# A helical minibinder against a DUF559 protein

A proline, its ring offering a small hydrophobic surface, sits at one end of a helical site on the DUF559 domain-containing protein of *Diaminobutyricibacter tongyongensis*. Beyond it lie a leucine, a valine and several charged side chains.

Target: MALLNERSESPQESLLRTMFVEAGLPGLDVNVELRDASGRFVARPDLRFPEYRLVVEYEGDGHRTDREQWRRDFGRTARLQVLGEEVLRVGAADLADEPQLLATVRALLARQGWSRT

Starting minibinder, 71 residues: MKKLTKKEKLEIYIRKANKYIAENGYNPKALKAFKILMRLYIKVIENGDDDDDVFDIEDDDDLAWIFREID

Folding the sequences together gives this model.
Amino acid sequence: MALLNERSESPQESLLRTMFVEAGLPGLDVNVELRDASGRFVARPDLRFPEYRLVVEYEGDGHRTDREQWRRDFGRTARLQVLGEEVLRVGAADLADEPQLLATVRALLARQGWSRT
Amino acid sequence: MKKLTKKEKLEIYIRKANKYIAENGYNPKALKAFKILMRLYIKVIENGDDDDDVFDIEDDDDLAWIFREID
Repeated sequence: MALLNERSESPQESLLRTMFVEAGLPGLDVNVELRDASGRFVARPDLRFPEYRLVVEYEGDGHRTDREQWRRDFGRTARLQVLGEEVLRVGAADLADEPQLLATVRALLARQGWSRT
Repeated sequence: MKKLTKKEKLEIYIRKANKYIAENGYNPKALKAFKILMRLYIKVIENGDDDDDVFDIEDDDDLAWIFREID
């Protein structure tokens, strides 16, 4: 399974996936479509732990003042949350602090019932 | 002889490491090497820095083994 995909996965997302695999975290979906109970498309998260309903997305440069981008991001997050998905947004500072990032992800997974055994 | 930028060298090494992992599966050394390469690559693309940097990937002990394996 390749860790890099030029068409659909940014380098930051590849780094995140590598960190999670190296840390032994549970099964991870990459770019897998998520649909609601009616079969309607909801999102195609970059990274998702399907057993634990945790979506992890890299959020680039801090241009959160782009109103259209913010509005699209807000709506997608809300739709995911309605499905019971928790969304963790990861920025550049989080990537730089791998131990803390992994601790956060492990804590979120544990909240959903994951055990390290 | 063709002269490659740091970005171009990193792209070549990342593809080699990615191909190795796709063909051989995950192992700790390969994952470590890929992670190091990705961190360097992200620094280059985010900073736009094409200058010669202090780090020489070809001399890094953690990376050298994967390049031998792929050769």

Every structure and outcome here was computed, so however plausible the effects on binding seem, they remain predictions.

The binder began with helix 2 lying along the target's P11, L15, T18 and E22, and helix 1 against the target's N-terminal residues. Each candidate was made from the running best and compared with it. Swaps always refer to the binder.

## Helix 1 and the face of helix 2

The first candidate, I14L with E46Q, scored level with the start and was not kept. In helix 1, either side chain at 14 only grazed the target's L4. In helix 2, E46 had hydrogen-bonded to the target's Q12, whereas glutamine merely brushed Q12 and Y58, so that bond seemed dispensable.

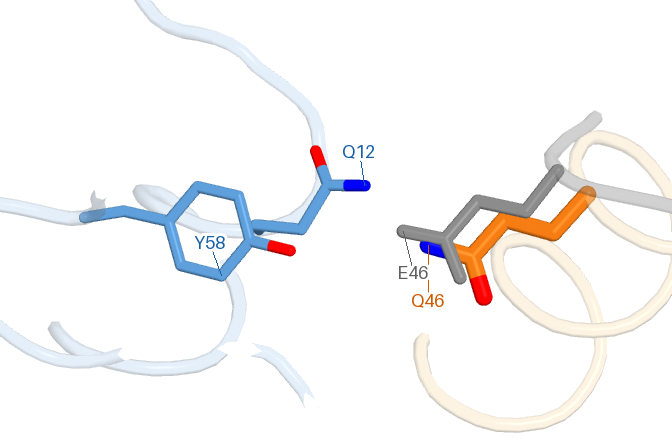
E46Q beside the target's Q12 and Y58, with the old side chain gray, the new one orange and target residues blue. In every panel, a dashed line is a polar contact in that particular model; the discussion ignores those that don't recur across predictions.

I14M, F34M and I45V together underperformed in silico. Position 14 stayed marginal. In helix 2, methionine at 34 traded the target's L3 for L4 while keeping T18, and the shorter valine at 45 lost the target's P11. The binder's M38 also left P11 for L4 and S14, so poorer coverage of the proline may have contributed.

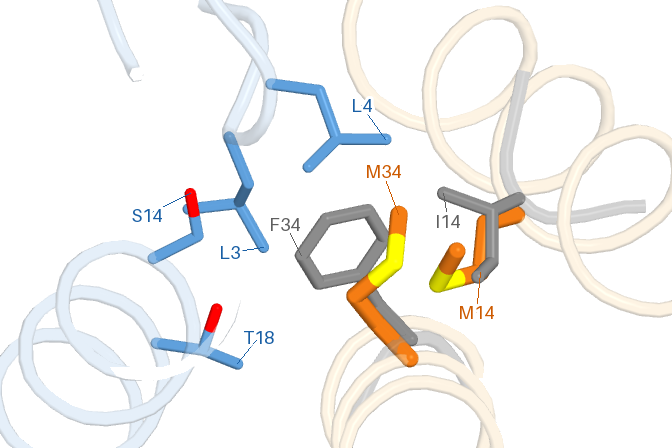
F34M and I14M with the target's L3, L4, S14 and T18.

N18M with I42H was strongly disfavored by the calculation, and no reliable pose emerged. The binder's N18, in helix 1, had hydrogen-bonded to the backbone of the target's L3 and L4, which methionine's side chain cannot do. I42, in helix 2, had covered the target's P11, Q12 and L15, a largely apolar patch that histidine may suit poorly.

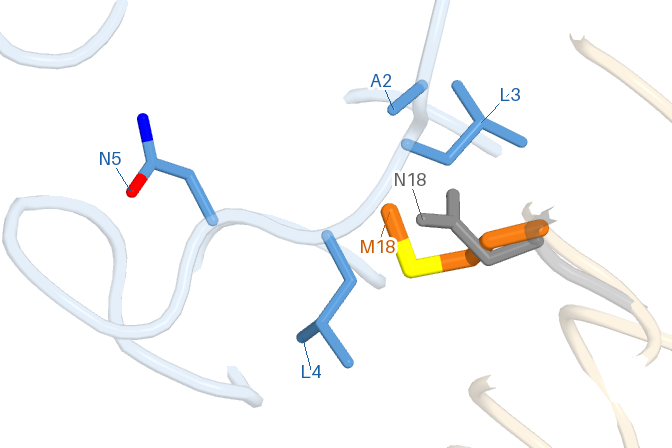
N18M laid onto the earlier pose, near the target's A2, L3, L4 and N5.

The pairing of I21V and E46R scored below the start. The binder took a different pose: position 21 in helix 1 left the target's L3 and only skimmed R17, while arginine at 46 gave up Q12 for faint contact with the target's A92 and A96. Either swap could have caused the move.

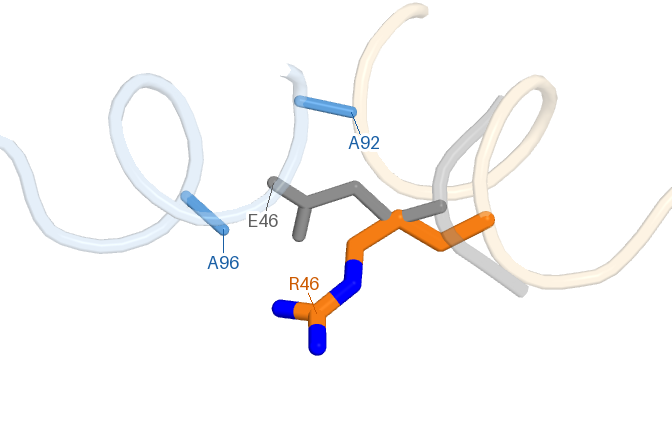
E46R near the target's A92 and A96, with the old binder laid onto the new pose.

K2P, P28S and D60E were predicted to be harmless, but brought no gain. Positions 2 and 60 lay in loops and 28 in helix 2, none in lasting contact with the target before or after.

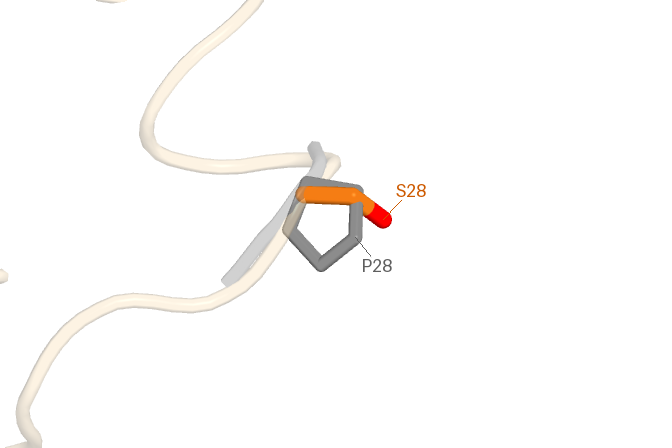
P28S, with no target residue close enough to draw.

A candidate combining N18V, A22V and L31N fell far below the start, with no dependable pose. The binder's N18 and A22, in helix 1, had both rested on the target's A2. L31, in helix 2, had packed against the target's V21 and E22, where a short, polar asparagine would probably be a poor substitute.

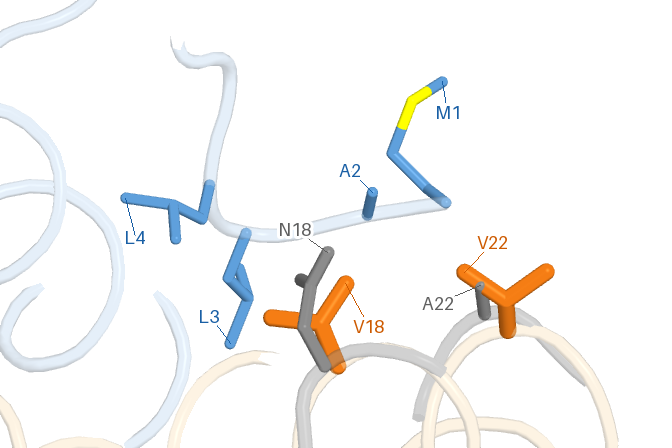
N18V and A22V laid onto the earlier pose, beside the target's M1, A2, L3 and L4.

## The middle of helix 2 and the loop before it

N18D, N27T and F34K outperformed the start in silico and became the running best. Aspartate at 18 let go of the target's N-terminus, the binder's I21 and A22 lost their contacts there too, and loop position 27 stayed clear of the target. Lysine at 34 kept T18 but lost L3, and sat near the target's R17, an unpromising meeting of like charges. Meanwhile the binder's Y26 gained a hydrogen bond to R17, and M38 reached the target's S14. No single swap could be credited, but helix 1's hold on the N-terminus was evidently not essential.

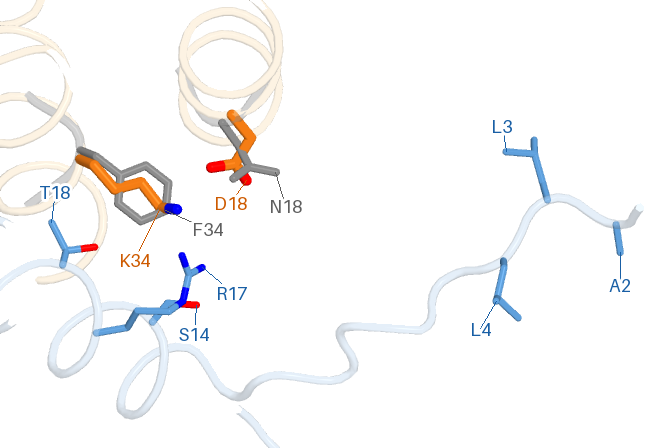
F34K and N18D with the target's A2, L3, L4, S14, R17 and T18.

Adding M38L and I70V was predicted to be helpful, and both were carried forward. Leucine at 38, in mid-helix, packed on the target's P11, S14 and L15 just as methionine had, while position 70, in the tail, made no steady contact. The contacts did not explain the gain, though the less flexible leucine might pay less to settle on this patch.

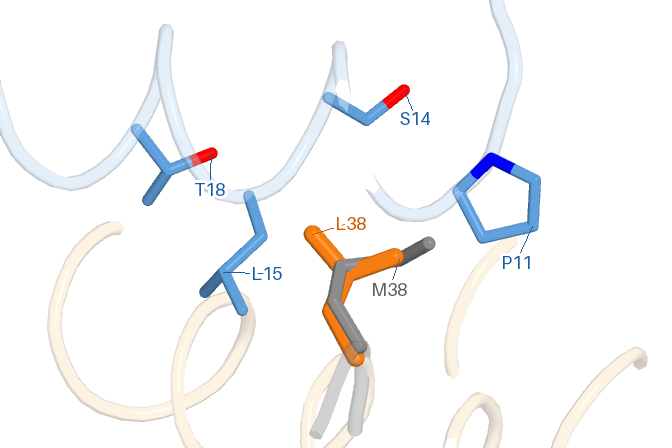
M38L against the target's P11, S14, L15 and T18.

Y26E with D61P left the score about where it was. In the loop between the helices, glutamate kept tyrosine's packing on the target's V21 but not its hydrogen bond to R17. Loop position 61 remained off the interface.

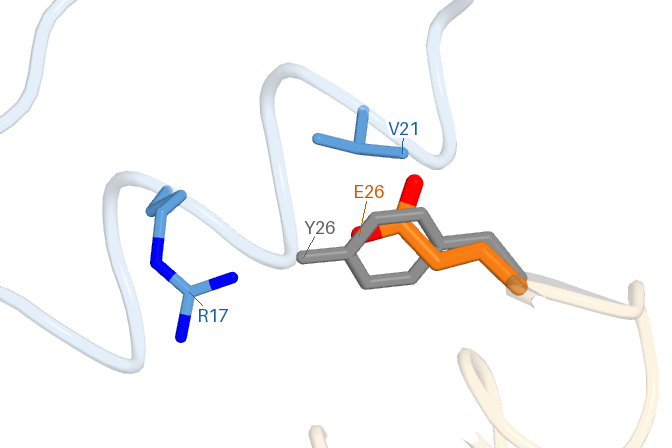
Y26E beside the target's R17 and V21.

The calculation heavily disfavored L31H with K35Y and gave no trustworthy pose. The binder's K35, in helix 2, had lain across the target's L15, T18 and M19 and formed salt bridges with E22 and E98. Tyrosine lacks that charge, and histidine put a polar ring where leucine had met the target's V21.

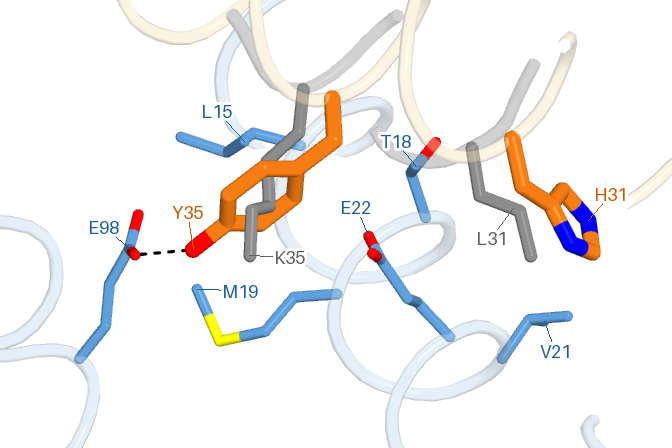
K35Y and L31H with the target's L15, T18, M19, V21, E22 and E98.

L31I and L38I, both conservative swaps, scored below the running best. Position 31 kept the target's E22 but lost V21. Position 38 kept its partners, although the binder's I42 slipped off the target's L15. Isoleucine branches closer to the backbone than leucine, and that shape may fit this face less well.

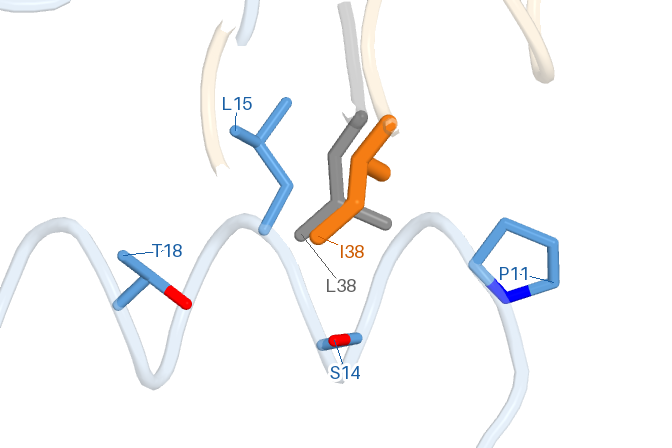
L38I against the target's P11, S14, L15 and T18.

Y26Q with K35Y underperformed by a wide margin in silico. Glutamine at 26 lost the target's R17 and hardly reached V21. Tyrosine at 35 still packed on the target's L15 and M19 and hydrogen-bonded to E98, but the salt bridges were gone. The binder's L31 also lost the target's E22, and L38 lost P11. A neutral hydrogen bond was probably no replacement for lysine's charge.

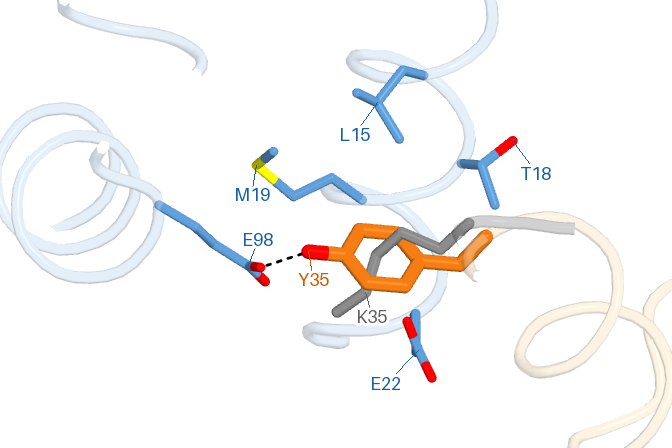
K35Y among the target's L15, T18, M19, E22 and E98.

## The rim and the proline patch

Y26E, P28S and N47K scored on a par with the running best, which stayed in place. Glutamate again held the target's V21 without bonding to R17, and the binder's L31 picked up the target's T18. Positions 28 and 47, in helix 2, had no steady partner either way.

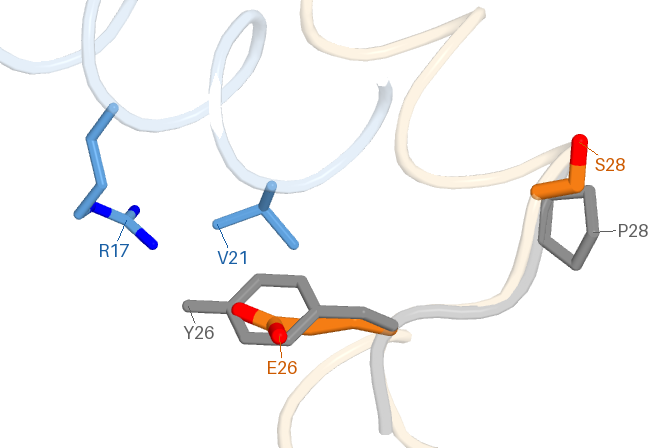
Y26E and P28S, with the target's R17 and V21.

R15E, E23K and D56S were predicted to be neutral. The charge reversals in helix 1 and the loop swap at 56 all lay outside the contact surface.

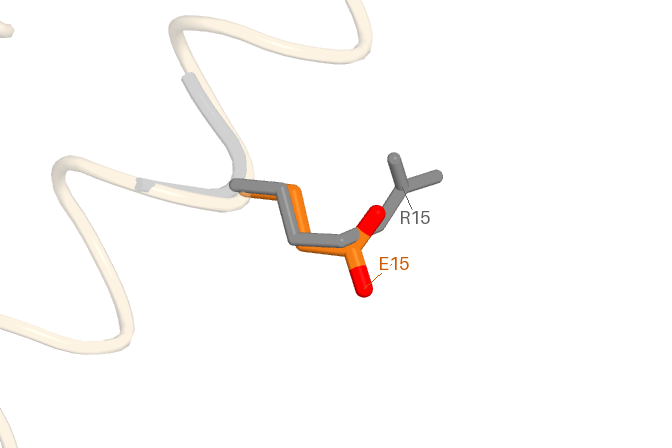
R15E, with no target residue near enough to show.

I42Q with I45M was predicted to be very harmful. Glutamine at 42 lost the packing on the target's P11 and Q12 and only brushed L15 and L95, while position 45 lost its already slight touch on P11. The binder's K35 came off L15 and E46 lost its bond to Q12. As with histidine, a polar residue at 42 probably failed to cover the apolar patch.

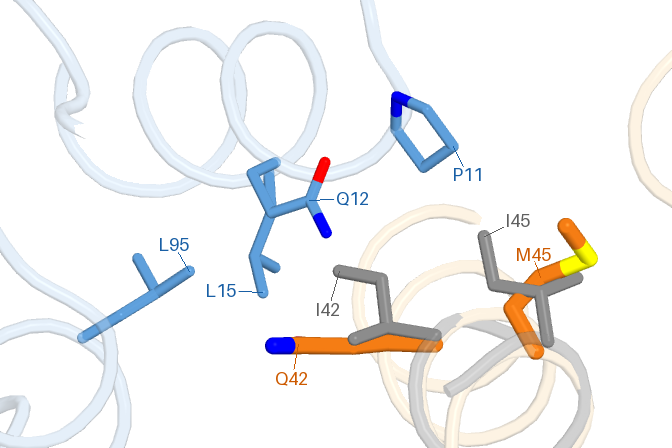
I42Q and I45M near the target's P11, Q12, L15 and L95.

The calculation neither favored nor disfavored Y26E with F55E and I57L. Loop positions 55 and 57 stayed away from the target. Glutamate at 26 once more kept the target's V21 without the R17 bond, and the binder's L38 lost the target's P11 at no evident cost.

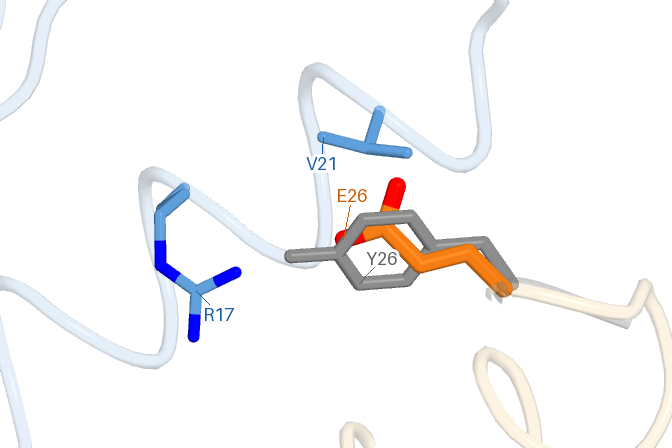
Y26E next to the target's R17 and V21.

D59N and D60E made no appreciable difference in silico. Both lay in the binder's acidic loop, where neither old nor new side chains engaged the target.

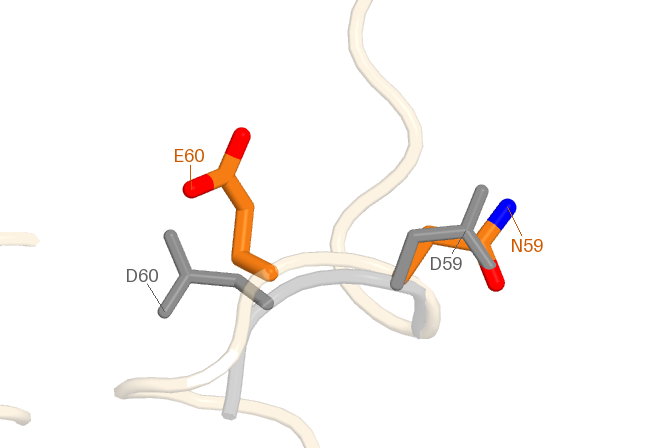
D59N and D60E, with no target residue within drawing range.

## Helix 2 opposite the target's glutamates

K34P with K35L scored far below the running best. The pose shifted, with proline at 34 meeting the target's L4 where lysine had sat near R17. Leucine at 35 packed on the target's T18, M19 and E22, but lost L15, E98 and the salt bridges. The missing charge was one likely cause, and proline may also have distorted the helix.

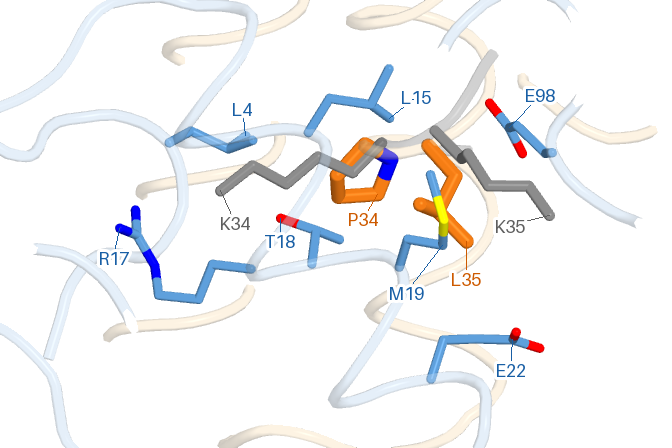
K35L and K34P with the target's L4, L15, R17, T18, M19, E22 and E98.

L31F, K35R and L38N were sharply disfavored by the calculation, leaving no credible pose. Arginine preserved the charge that had paired with the target's E22 and E98. However, a bulky ring replaced the leucine on the target's V21, and a polar amide replaced the leucine on P11 and L15, so arginine could not be judged on its own.

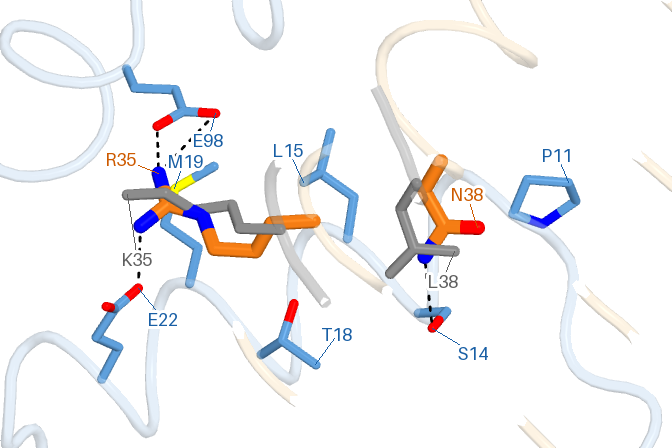
K35R and L38N with the target's P11, S14, L15, T18, M19, E22 and E98.

## What the target wants

The best design overall carried N18D, N27T, F34K, M38L and I70V. It scored far above the start, with a confidently predicted interface.

Final minibinder: MKKLTKKEKLEIYIRKADKYIAENGYTPKALKAKKILLRLYIKVIENGDDDDDVFDIEDDDDLAWIFREVD

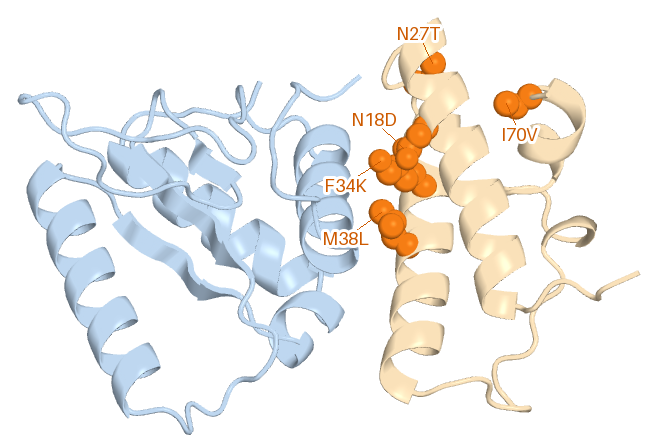
The final complex, target pale blue and binder pale orange, with side chains that differ from the start as orange spheres.

The predictions favor a helix that covers the target's P11 and L15 with aliphatic side chains, L38 and I42, with Y41 also on the proline and L31 reaching the target's V21. Beside this strip they favor positive charge: K35 between the target's E22 and E98, and R39, never varied, pairing with E98 and bonding to the backbone of L95.

The rim appears more forgiving. The hydrogen bonds from the binder's Y26 and E46 could be lost at no predicted cost, lysine was tolerated at 34 despite the target's R17, and swaps confined to non-contacting positions changed little.

With the caution that every swap came with others, the predictions argue against polar residues at 31, 38 or 42, isoleucine at both 31 and 38, proline at 34, and an uncharged residue at 35.